Researcher: The target is an IS3 family transposase from Enterobacteriaceae, possibly just one domain of it: MKRLNAPDPYQLVKQVILRIYHQHKGRYGYRRIRLACRNEGILLNGKTIRKLMKELGISSLIRRKKYRAYRGEQRRT

The starting binder is a nanobody, numbered sequentially along its chain: EVKLVESGGGLVQPGGSLRLSCAASGSISSFSIMGWYRQTPGKQRDLVADILRGGSTNYGDSVKGRFTISRDNTKNTVYLQMNSLKPEDTAVYYCYGYIQGRGAYWGQGTQVTVSS

A model of the two together, with the target as the first chain:
Amino acid sequence: MKRLNAPDPYQLVKQVILRIYHQHKGRYGYRRIRLACRNEGILLNGKTIRKLMKELGISSLIRRKKYRAYRGEQRRT
Amino acid sequence: EVKLVESGGGLVQPGGSLRLSCAASGSISSFSIMGWYRQTPGKQRDLVADILRGGSTNYGDSVKGRFTISRDNTKNTVYLQMNSLKPEDTAVYYCYGYIQGRGAYWGQGTQVTVSS
């Protein structure tokens, strides 16, 4: 056992993700958070970043208008 | 095999200063996250400070303004300069590091005791 009941590696990364999220006022989604992490040498794919954000209970406070409008106007005529 | 080795702990008077060092053994040249946690007996460990590869730093609220973390990438060493030490800073200080693709590494801890 190499730790004193310390958090797993993902808890360390989660703290970084949360810091970036709050530094940008919750405006960053997973793509921008992934890029910010990459600049620090934390190379995680988007799936993992989204998973960690979900576990933290955070998501971008800014929704893409195109995505919502596109989804809301998709019809089966 | 990567090991982290702390040094610089000891006994110091209130108001004094101490500098901790944490060096990586075993030839790994990059950590994306390095930092320090501390643990007082009977309590959960607290984040003291961390520093990212790009230089971004973060501090626990109780140490902001008194402690400074720095990183020497060529020596794979992180330093913690502790100024204006208080009795409540007494704890075991653990160095840690995160390497992408390999996980987290922890040192054995170094005792810091602040007492008159």

Modeller: All the structures, and every verdict on whether binding rises, falls or holds, are computed rather than measured.

Researcher: The binder's Gly54, in CDR2, makes a backbone hydrogen bond to target Glu40. Is G54H predicted to strengthen binding?

Modeller: No, predicted binding stays about the same. His54 keeps that bond, rests against Glu40 and hydrogen-bonds to the backbone of target Asn39, yet these additions bring no clear benefit. The starting design remains the baseline.

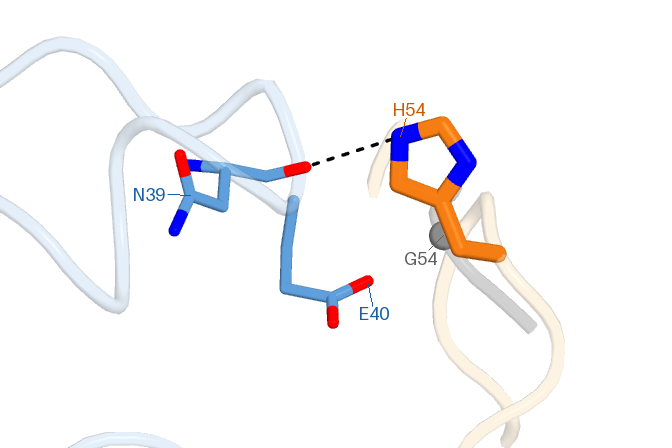
G54H beside target Asn39 and Glu40, with the old side chain in gray, the new one in orange and target residues in blue. Throughout, dashed lines are the polar contacts of just the one model drawn; the discussion ignores those that don't recur across predictions.

Researcher: Asp50 in CDR2 forms a salt bridge with target Arg19. Is binding gained or reduced with D50Y?

Modeller: Gained, in the prediction, so this becomes the baseline. Tyr50 lies against Gln15 and Val16 on the target helix, and framework Tyr37 reaches target Gln11. Binder Leu52 loses Arg19 and Gly54 loses its bond to Glu40. Covering the helix with a ring is probably worth more than an exposed salt bridge, for which water competes.

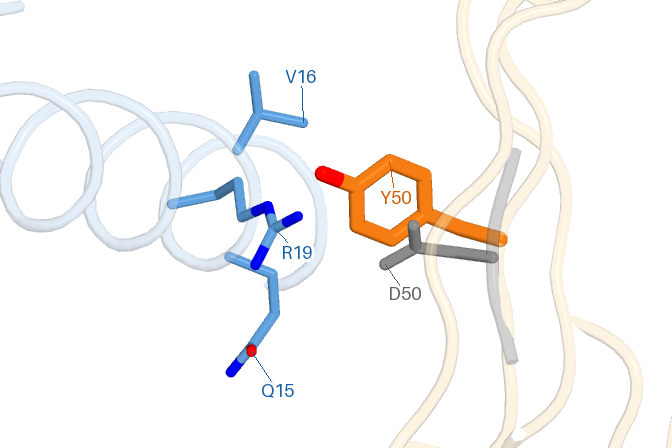
D50Y with target Gln15, Val16 and Arg19.

Researcher: Leu52 in CDR2 now rests on target Glu40. Would you label L52M beneficial, detrimental or neutral?

Modeller: Beneficial, as modelled, and it joins the baseline. Met52 keeps Glu40 and also reaches target Val16 and Ile42, while binder Tyr96 picks up target Gln11. The longer, flexible side chain seems better able to fit this hydrophobic patch.

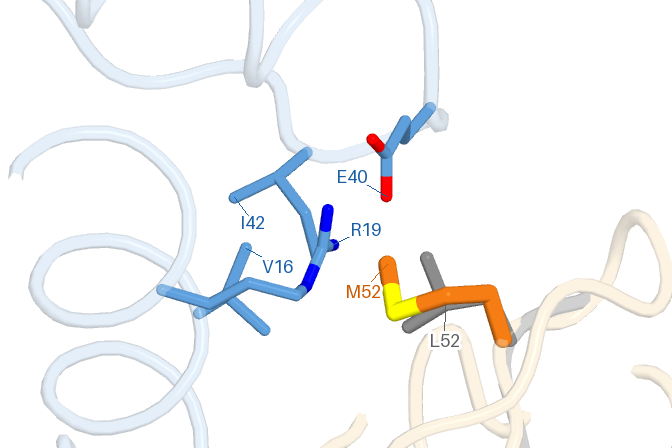
L52M with target Val16, Arg19, Glu40 and Ile42.

Researcher: Consider G35T/Y50F/A104L/Y105G. Gly35 in CDR1 grazes target Leu12, and Tyr50, besides its packing, now hydrogen-bonds to target Arg19. In CDR3, Ala104 touches target Pro9 and Tyr105 has no stable contact. Does this design bind more or less avidly than the baseline?

Modeller: Far less avidly, by prediction. The binder shifts: Thr35 meets Leu12, Phe50 keeps its packing but lacks the hydroxyl for Arg19, and neither Leu104 nor Gly105 holds the target. Binder Ile33 and Met52 lose target Val13 and Ile42, respectively. Disturbed hydrophobic packing may be the cost, but no single mutation can be blamed.

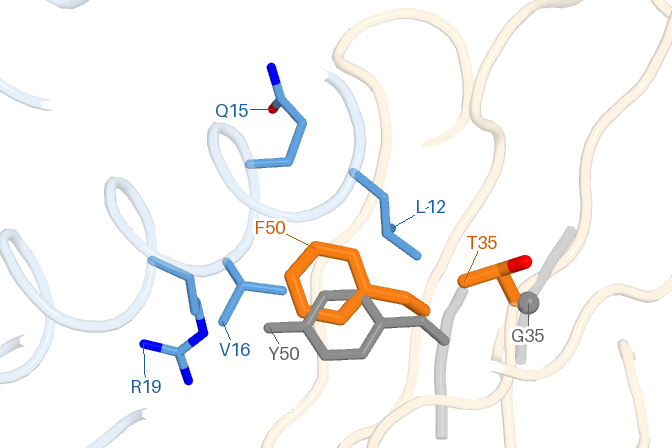
Y50F and G35T with target Leu12, Gln15, Val16 and Arg19.

Researcher: Does A104L alone, replacing the small side chain against target Pro9, strengthen binding?

Modeller: No, predicted binding gets much weaker, and the baseline stands. Leu104 touches both Pro9 and target Leu12, which looks reasonable, so the contacts don't explain the drop.

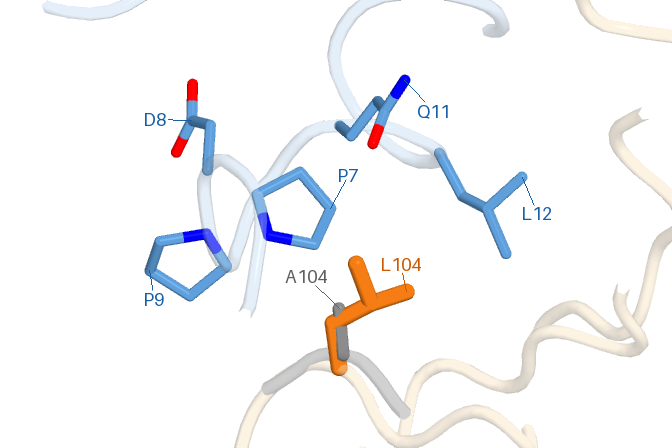
A104L beside the target stretch from Pro7 to Leu12.

Researcher: Gly35 only brushes target Leu12, while Tyr96 in CDR3 covers target Gln11 and Leu12. Is binding gained or reduced with G35N/Y96A?

Modeller: Reduced, according to the model, so neither is kept. Asn35 and Ala96 both touch Leu12, and binder Ala104 and Trp106 also close in on it. However, Tyr37 loses target Gln11, and Tyr50 loses target Gln15 and its bond to Arg19. That loosened grip on the helix may explain the result.

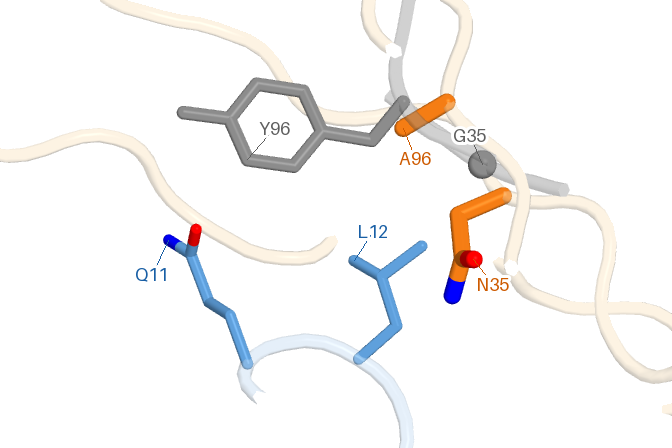
Y96A and G35N with target Gln11 and Leu12.

Researcher: Take S32N/M52T/Y98F/Q100H. Ser32 in CDR1 skims target Gly41 and Ile42, and Met52 spans target Val16, Glu40 and Ile42. In CDR3, Tyr98 sits on target Tyr10 and Val13, and Gln100 lies against target Leu43, hydrogen-bonding to its backbone. Beneficial, detrimental or neutral?

Modeller: Strongly detrimental in the prediction, with no reliable binding arrangement, so the baseline stays. Threonine lacks methionine's reach, and histidine may miss the backbone bond, but their effects can't be separated from the others.

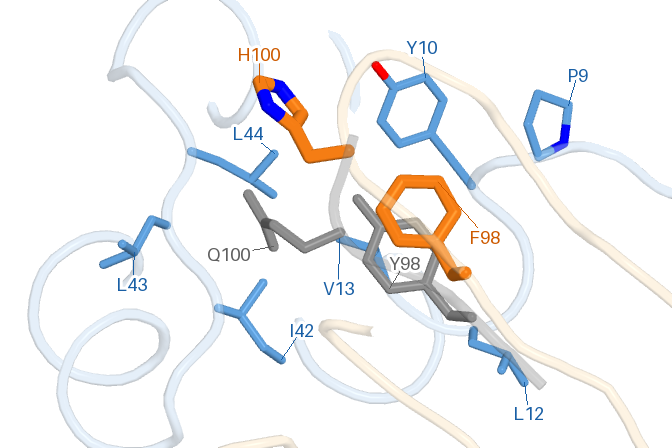
Y98F and Q100H with target Tyr10, Val13, Ile42 and Leu43.

Researcher: In CDR2, Ser56 just reaches target Glu40 and Asn58 touches target Arg19. In CDR3, Arg102 has no lasting contact and Gly103 grazes target Pro9. Does S56L/N58Y/R102D/G103W bind more or less avidly?

Modeller: Less avidly, as computed, and it is dropped. Leu56 and Tyr58 lie against Arg19, Asp102 meets target Tyr10, and Trp103 reaches target Lys2. These contacts give no clear cause, though losing a glycine could strain CDR3.

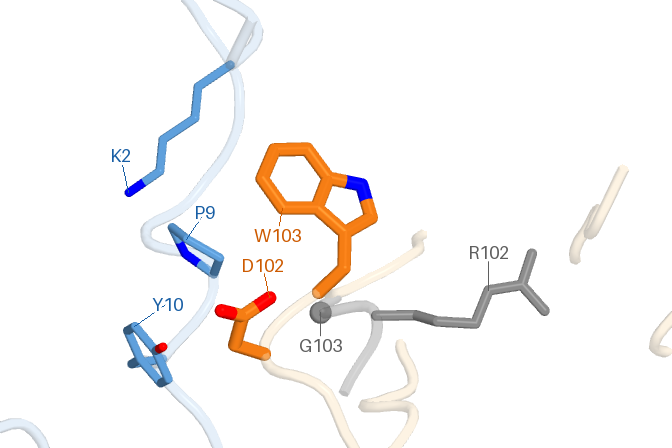
R102D and G103W with target Lys2, Pro9 and Tyr10, the old binder overlaid on the new pose.

Researcher: Tyr50 covers target Gln15 and Val16 and bonds to Arg19. Does restoring aspartate with Y50D strengthen binding?

Modeller: No, predicted binding gets far weaker, and the model can't place the binder with confidence. Aspartate could still pair with Arg19, but it can't cover the helix, which again suggests that the ring matters. Tyr50 stays.

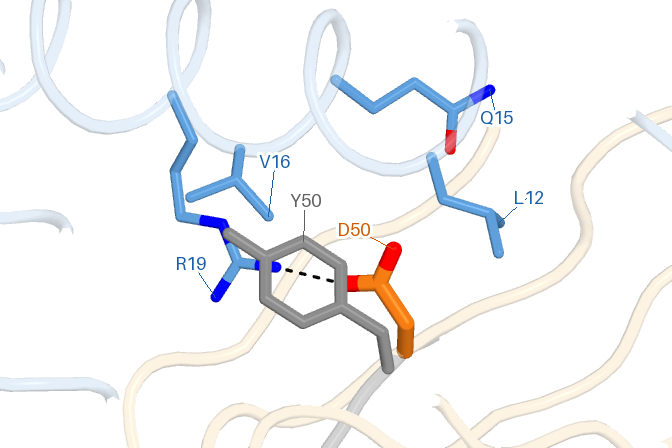
Y50D with target Leu12, Gln15, Val16 and Arg19.

Researcher: Ser32 and Ser56 sit lightly on the target's Glu40 to Ile42 stretch, while Tyr96 and Tyr98 cover its Tyr10 to Val13 stretch. Is binding gained or reduced with S32M/S56A/Y96W/Y98N?

Modeller: Greatly reduced in the prediction, with no dependable pose, so none is kept. Asn98 removes a ring from a hydrophobic surface and Trp96 may crowd Leu12, though neither is tested alone.

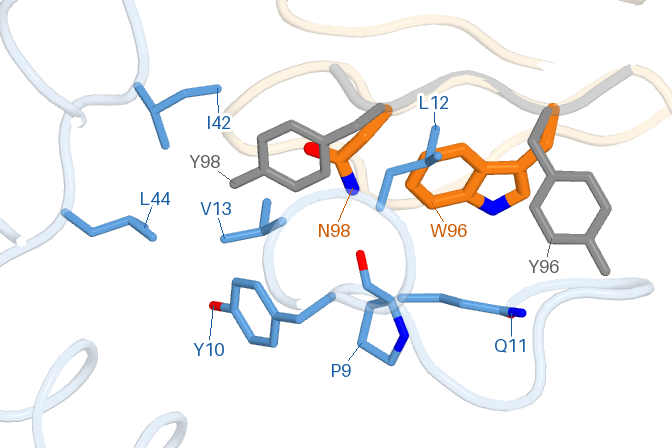
Y98N and Y96W with target Tyr10, Gln11, Leu12 and Val13, the variant overlaid on the earlier design's pose.

Researcher: Ser32 skims target Gly41 and Ile42. In CDR3, Gly97 brushes target Leu12, and Gly101 and Tyr105 make no regular contact. Which label fits S32N/G97S/G101D/Y105G: beneficial, detrimental or neutral?

Modeller: Neutral, as modelled, leaving the baseline unchanged. Asn32 hydrogen-bonds to the backbone of Gly41, and binder Tyr37 to that of target Gln11. Ser97 still only brushes Leu12, and Asp101 and Gly105 stay uninvolved. These positions seem peripheral enough to tolerate this combination.

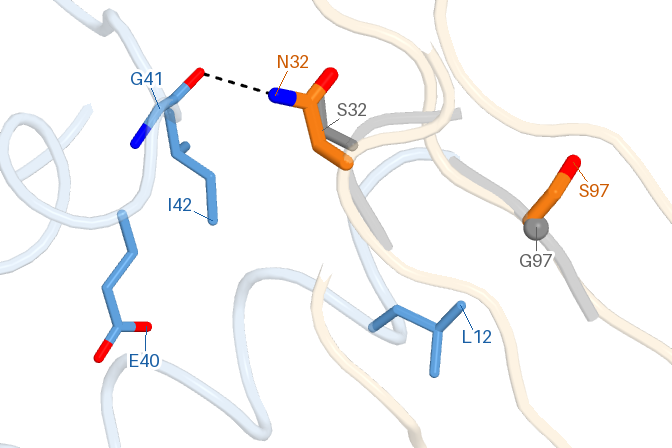
S32N and G97S with target Leu12, Glu40, Gly41 and Ile42.

Researcher: Gln100 touches target Leu43 and bonds to its backbone, and Ala104 rests on target Pro9. Does Q100N/A104L bind more or less avidly than the baseline?

Modeller: More avidly, by prediction, and both are carried forward. Asn100 bonds to the backbones of target Gly41 and Leu43 and nestles against Ile42 and Leu43. Leu104 touches target Pro7, Pro9, Gln11 and Leu12. Since A104L alone fares badly, Q100N makes the difference in this pairing. Its shorter amide may seat CDR3 so that leucine fits.

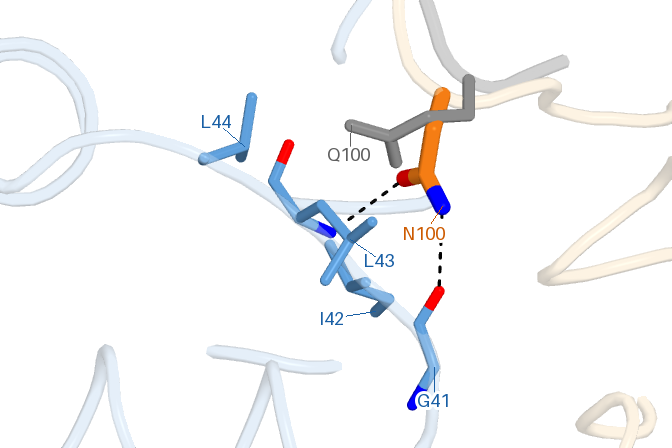
Q100N beside the target stretch from Gly41 to Leu44.

Researcher: Gly103, next to that leucine, makes only glancing contact with target Pro9. Does G103L strengthen binding?

Modeller: No, predicted binding gets much weaker and no convincing complex emerges, so glycine stays. The loop may need glycine's backbone freedom or small size, which would also fit the design containing G103W.

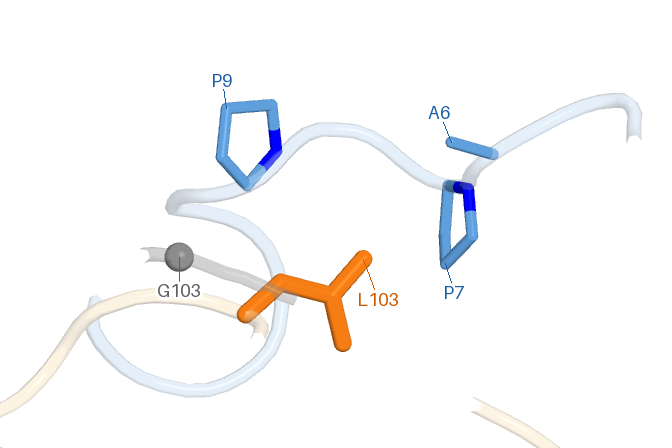
G103L with target Ala6, Pro7 and Pro9.

Researcher: Consider S32Q/G54H/Y96A/Y98F. Ser32 skims target Glu40, Gly41 and Ile42, and Gly54 now has no stable contact. Tyr96 touches target Pro7, Gln11 and Leu12, and Tyr98 touches target Tyr10 and Val13. Is binding gained or reduced?

Modeller: Gained, in the model, making this the baseline. Phe98 keeps its partners and adds Ile42, His54 rests on Glu40, and Gln32 and Ala96 touch the target only lightly. Binder Trp106 trades Pro7 for Gln11, and Asn58 leaves target Arg19. Phenylalanine plausibly suits the hydrophobic Val13 and Ile42, but the credit belongs to the whole set.

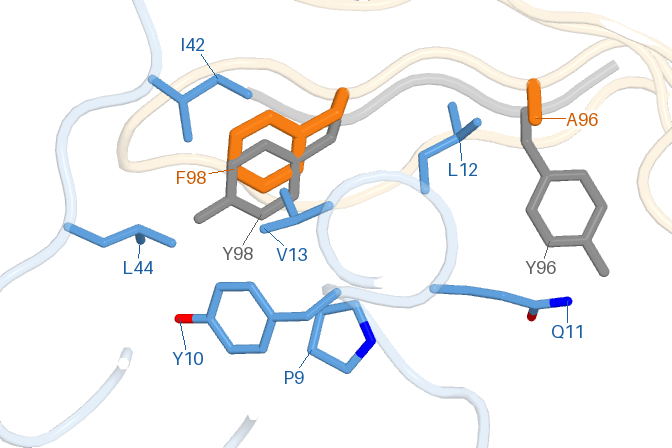
Y98F and Y96A with target Tyr10, Gln11, Leu12, Val13 and Ile42.

Researcher: Ile33 in CDR1 sits among target Leu12, Val13, Val16 and Ile42, and Asn100 bonds to the target backbone at Gly41 and Leu43. Is I33F/N100Q beneficial, detrimental or neutral?

Modeller: Severely detrimental, as predicted, with no trustworthy pose, so both are discarded. Phenylalanine may overfill isoleucine's niche. Glutamine also recreates the Gln100 and Leu104 pairing that fares poorly in an earlier design, so either mutation could be responsible.

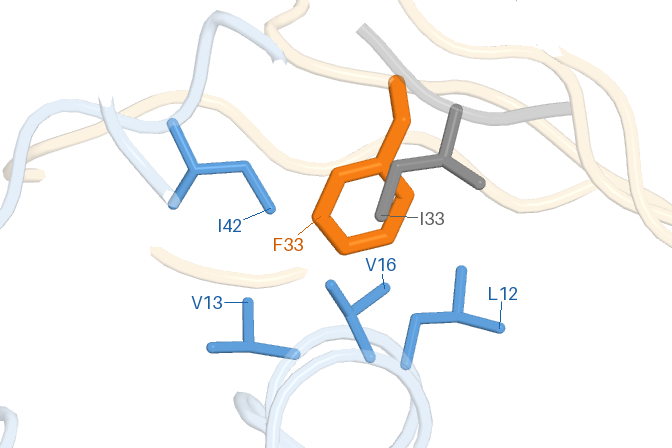
I33F with target Leu12, Val13, Val16 and Ile42.

Researcher: Met52 lies on target Val16 and Ile42. Does the M52A design bind more or less avidly?

Modeller: Less avidly, in the prediction, so methionine remains. Ala52 touches only target Glu40. Binder Gln32 and His54 gain bonds to the target backbone, but Asn100 loses its bond to Gly41 and its packing on Leu43. The new polar contacts apparently can't make up for those losses and the uncovered hydrophobic patch.

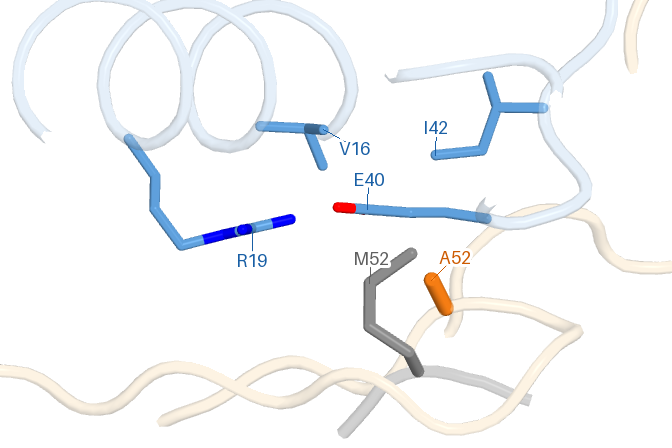
M52A with target Val16, Arg19, Glu40 and Ile42.

Researcher: Phe98 spans target Tyr10, Val13 and Ile42, and Leu104 touches target Pro9 and Leu12. Does F98G/L104V strengthen binding?

Modeller: No, predicted binding gets far weaker, and the baseline holds. Val104 keeps both partners, but Gly98 merely brushes Leu12, the binder shifts, and Asn100 loses its bond to target Gly41. The missing ring is the likelier cause, though it isn't isolated.

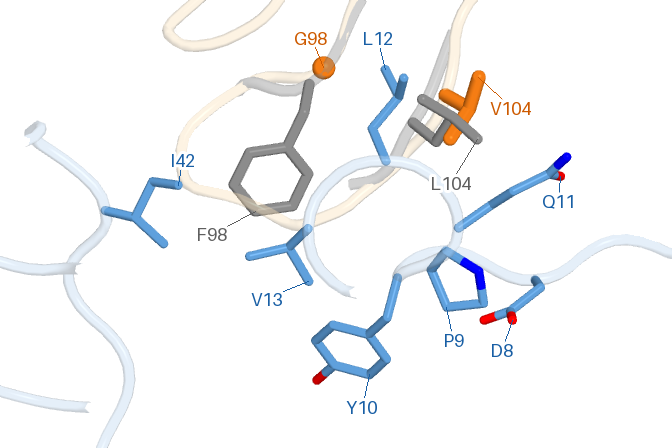
L104V and F98G with target Pro9, Tyr10, Leu12, Val13 and Ile42.

Researcher: Which design comes out best overall?

Modeller: The one carrying S32Q/D50Y/L52M/G54H/Y96A/Y98F/Q100N/A104L. Its interface is modelled confidently, and it is predicted to bind far better than the start: EVKLVESGGGLVQPGGSLRLSCAASGSISSFQIMGWYRQTPGKQRDLVAYIMRHGSTNYGDSVKGRFTISRDNTKNTVYLQMNSLKPEDTAVYYCAGFINGRGLYWGQGTQVTVSS

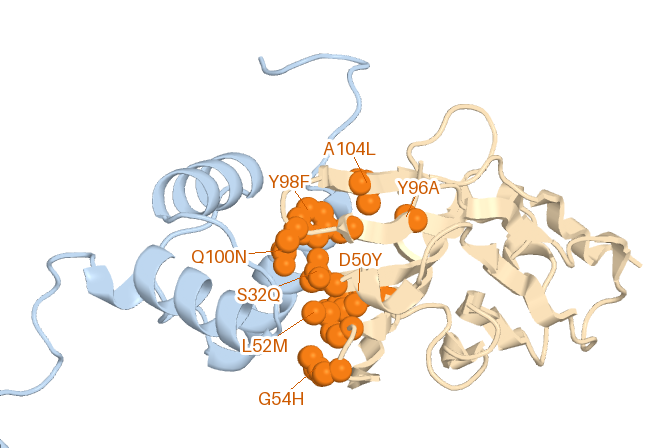
The final complex, with the target in pale blue, the binder in pale orange and side chains that differ from the start as orange spheres.

Researcher: What does this target want from a binder?

Modeller: The predictions favor close hydrophobic coverage of target Leu12, Val13, Val16 and Ile42. The binder provides it through a branched isoleucine at 33, a long, flexible methionine at 52 and an aromatic ring at 98. At 50 they favor tyrosine, which covers target Gln15 and Val16 while bonding to Arg19. At 100 they favor asparagine's short amide against the target backbone at Gly41 and Leu43, paired with Leu104 on target Pro9 and Leu12. The binder's framework residues Tyr37, Leu47 and Trp106 support the contact along the helix.

They disfavor aspartate at 50, a small side chain at 52, bulk at 103, and Leu104 alongside Gln100. Designs that remove the ring at 98 or enlarge Ile33 also fare badly, though always with other mutations present. Extra hydrogen bonds at the rim, from positions 32 or 54, bring little predicted benefit and are no substitute for the central packing.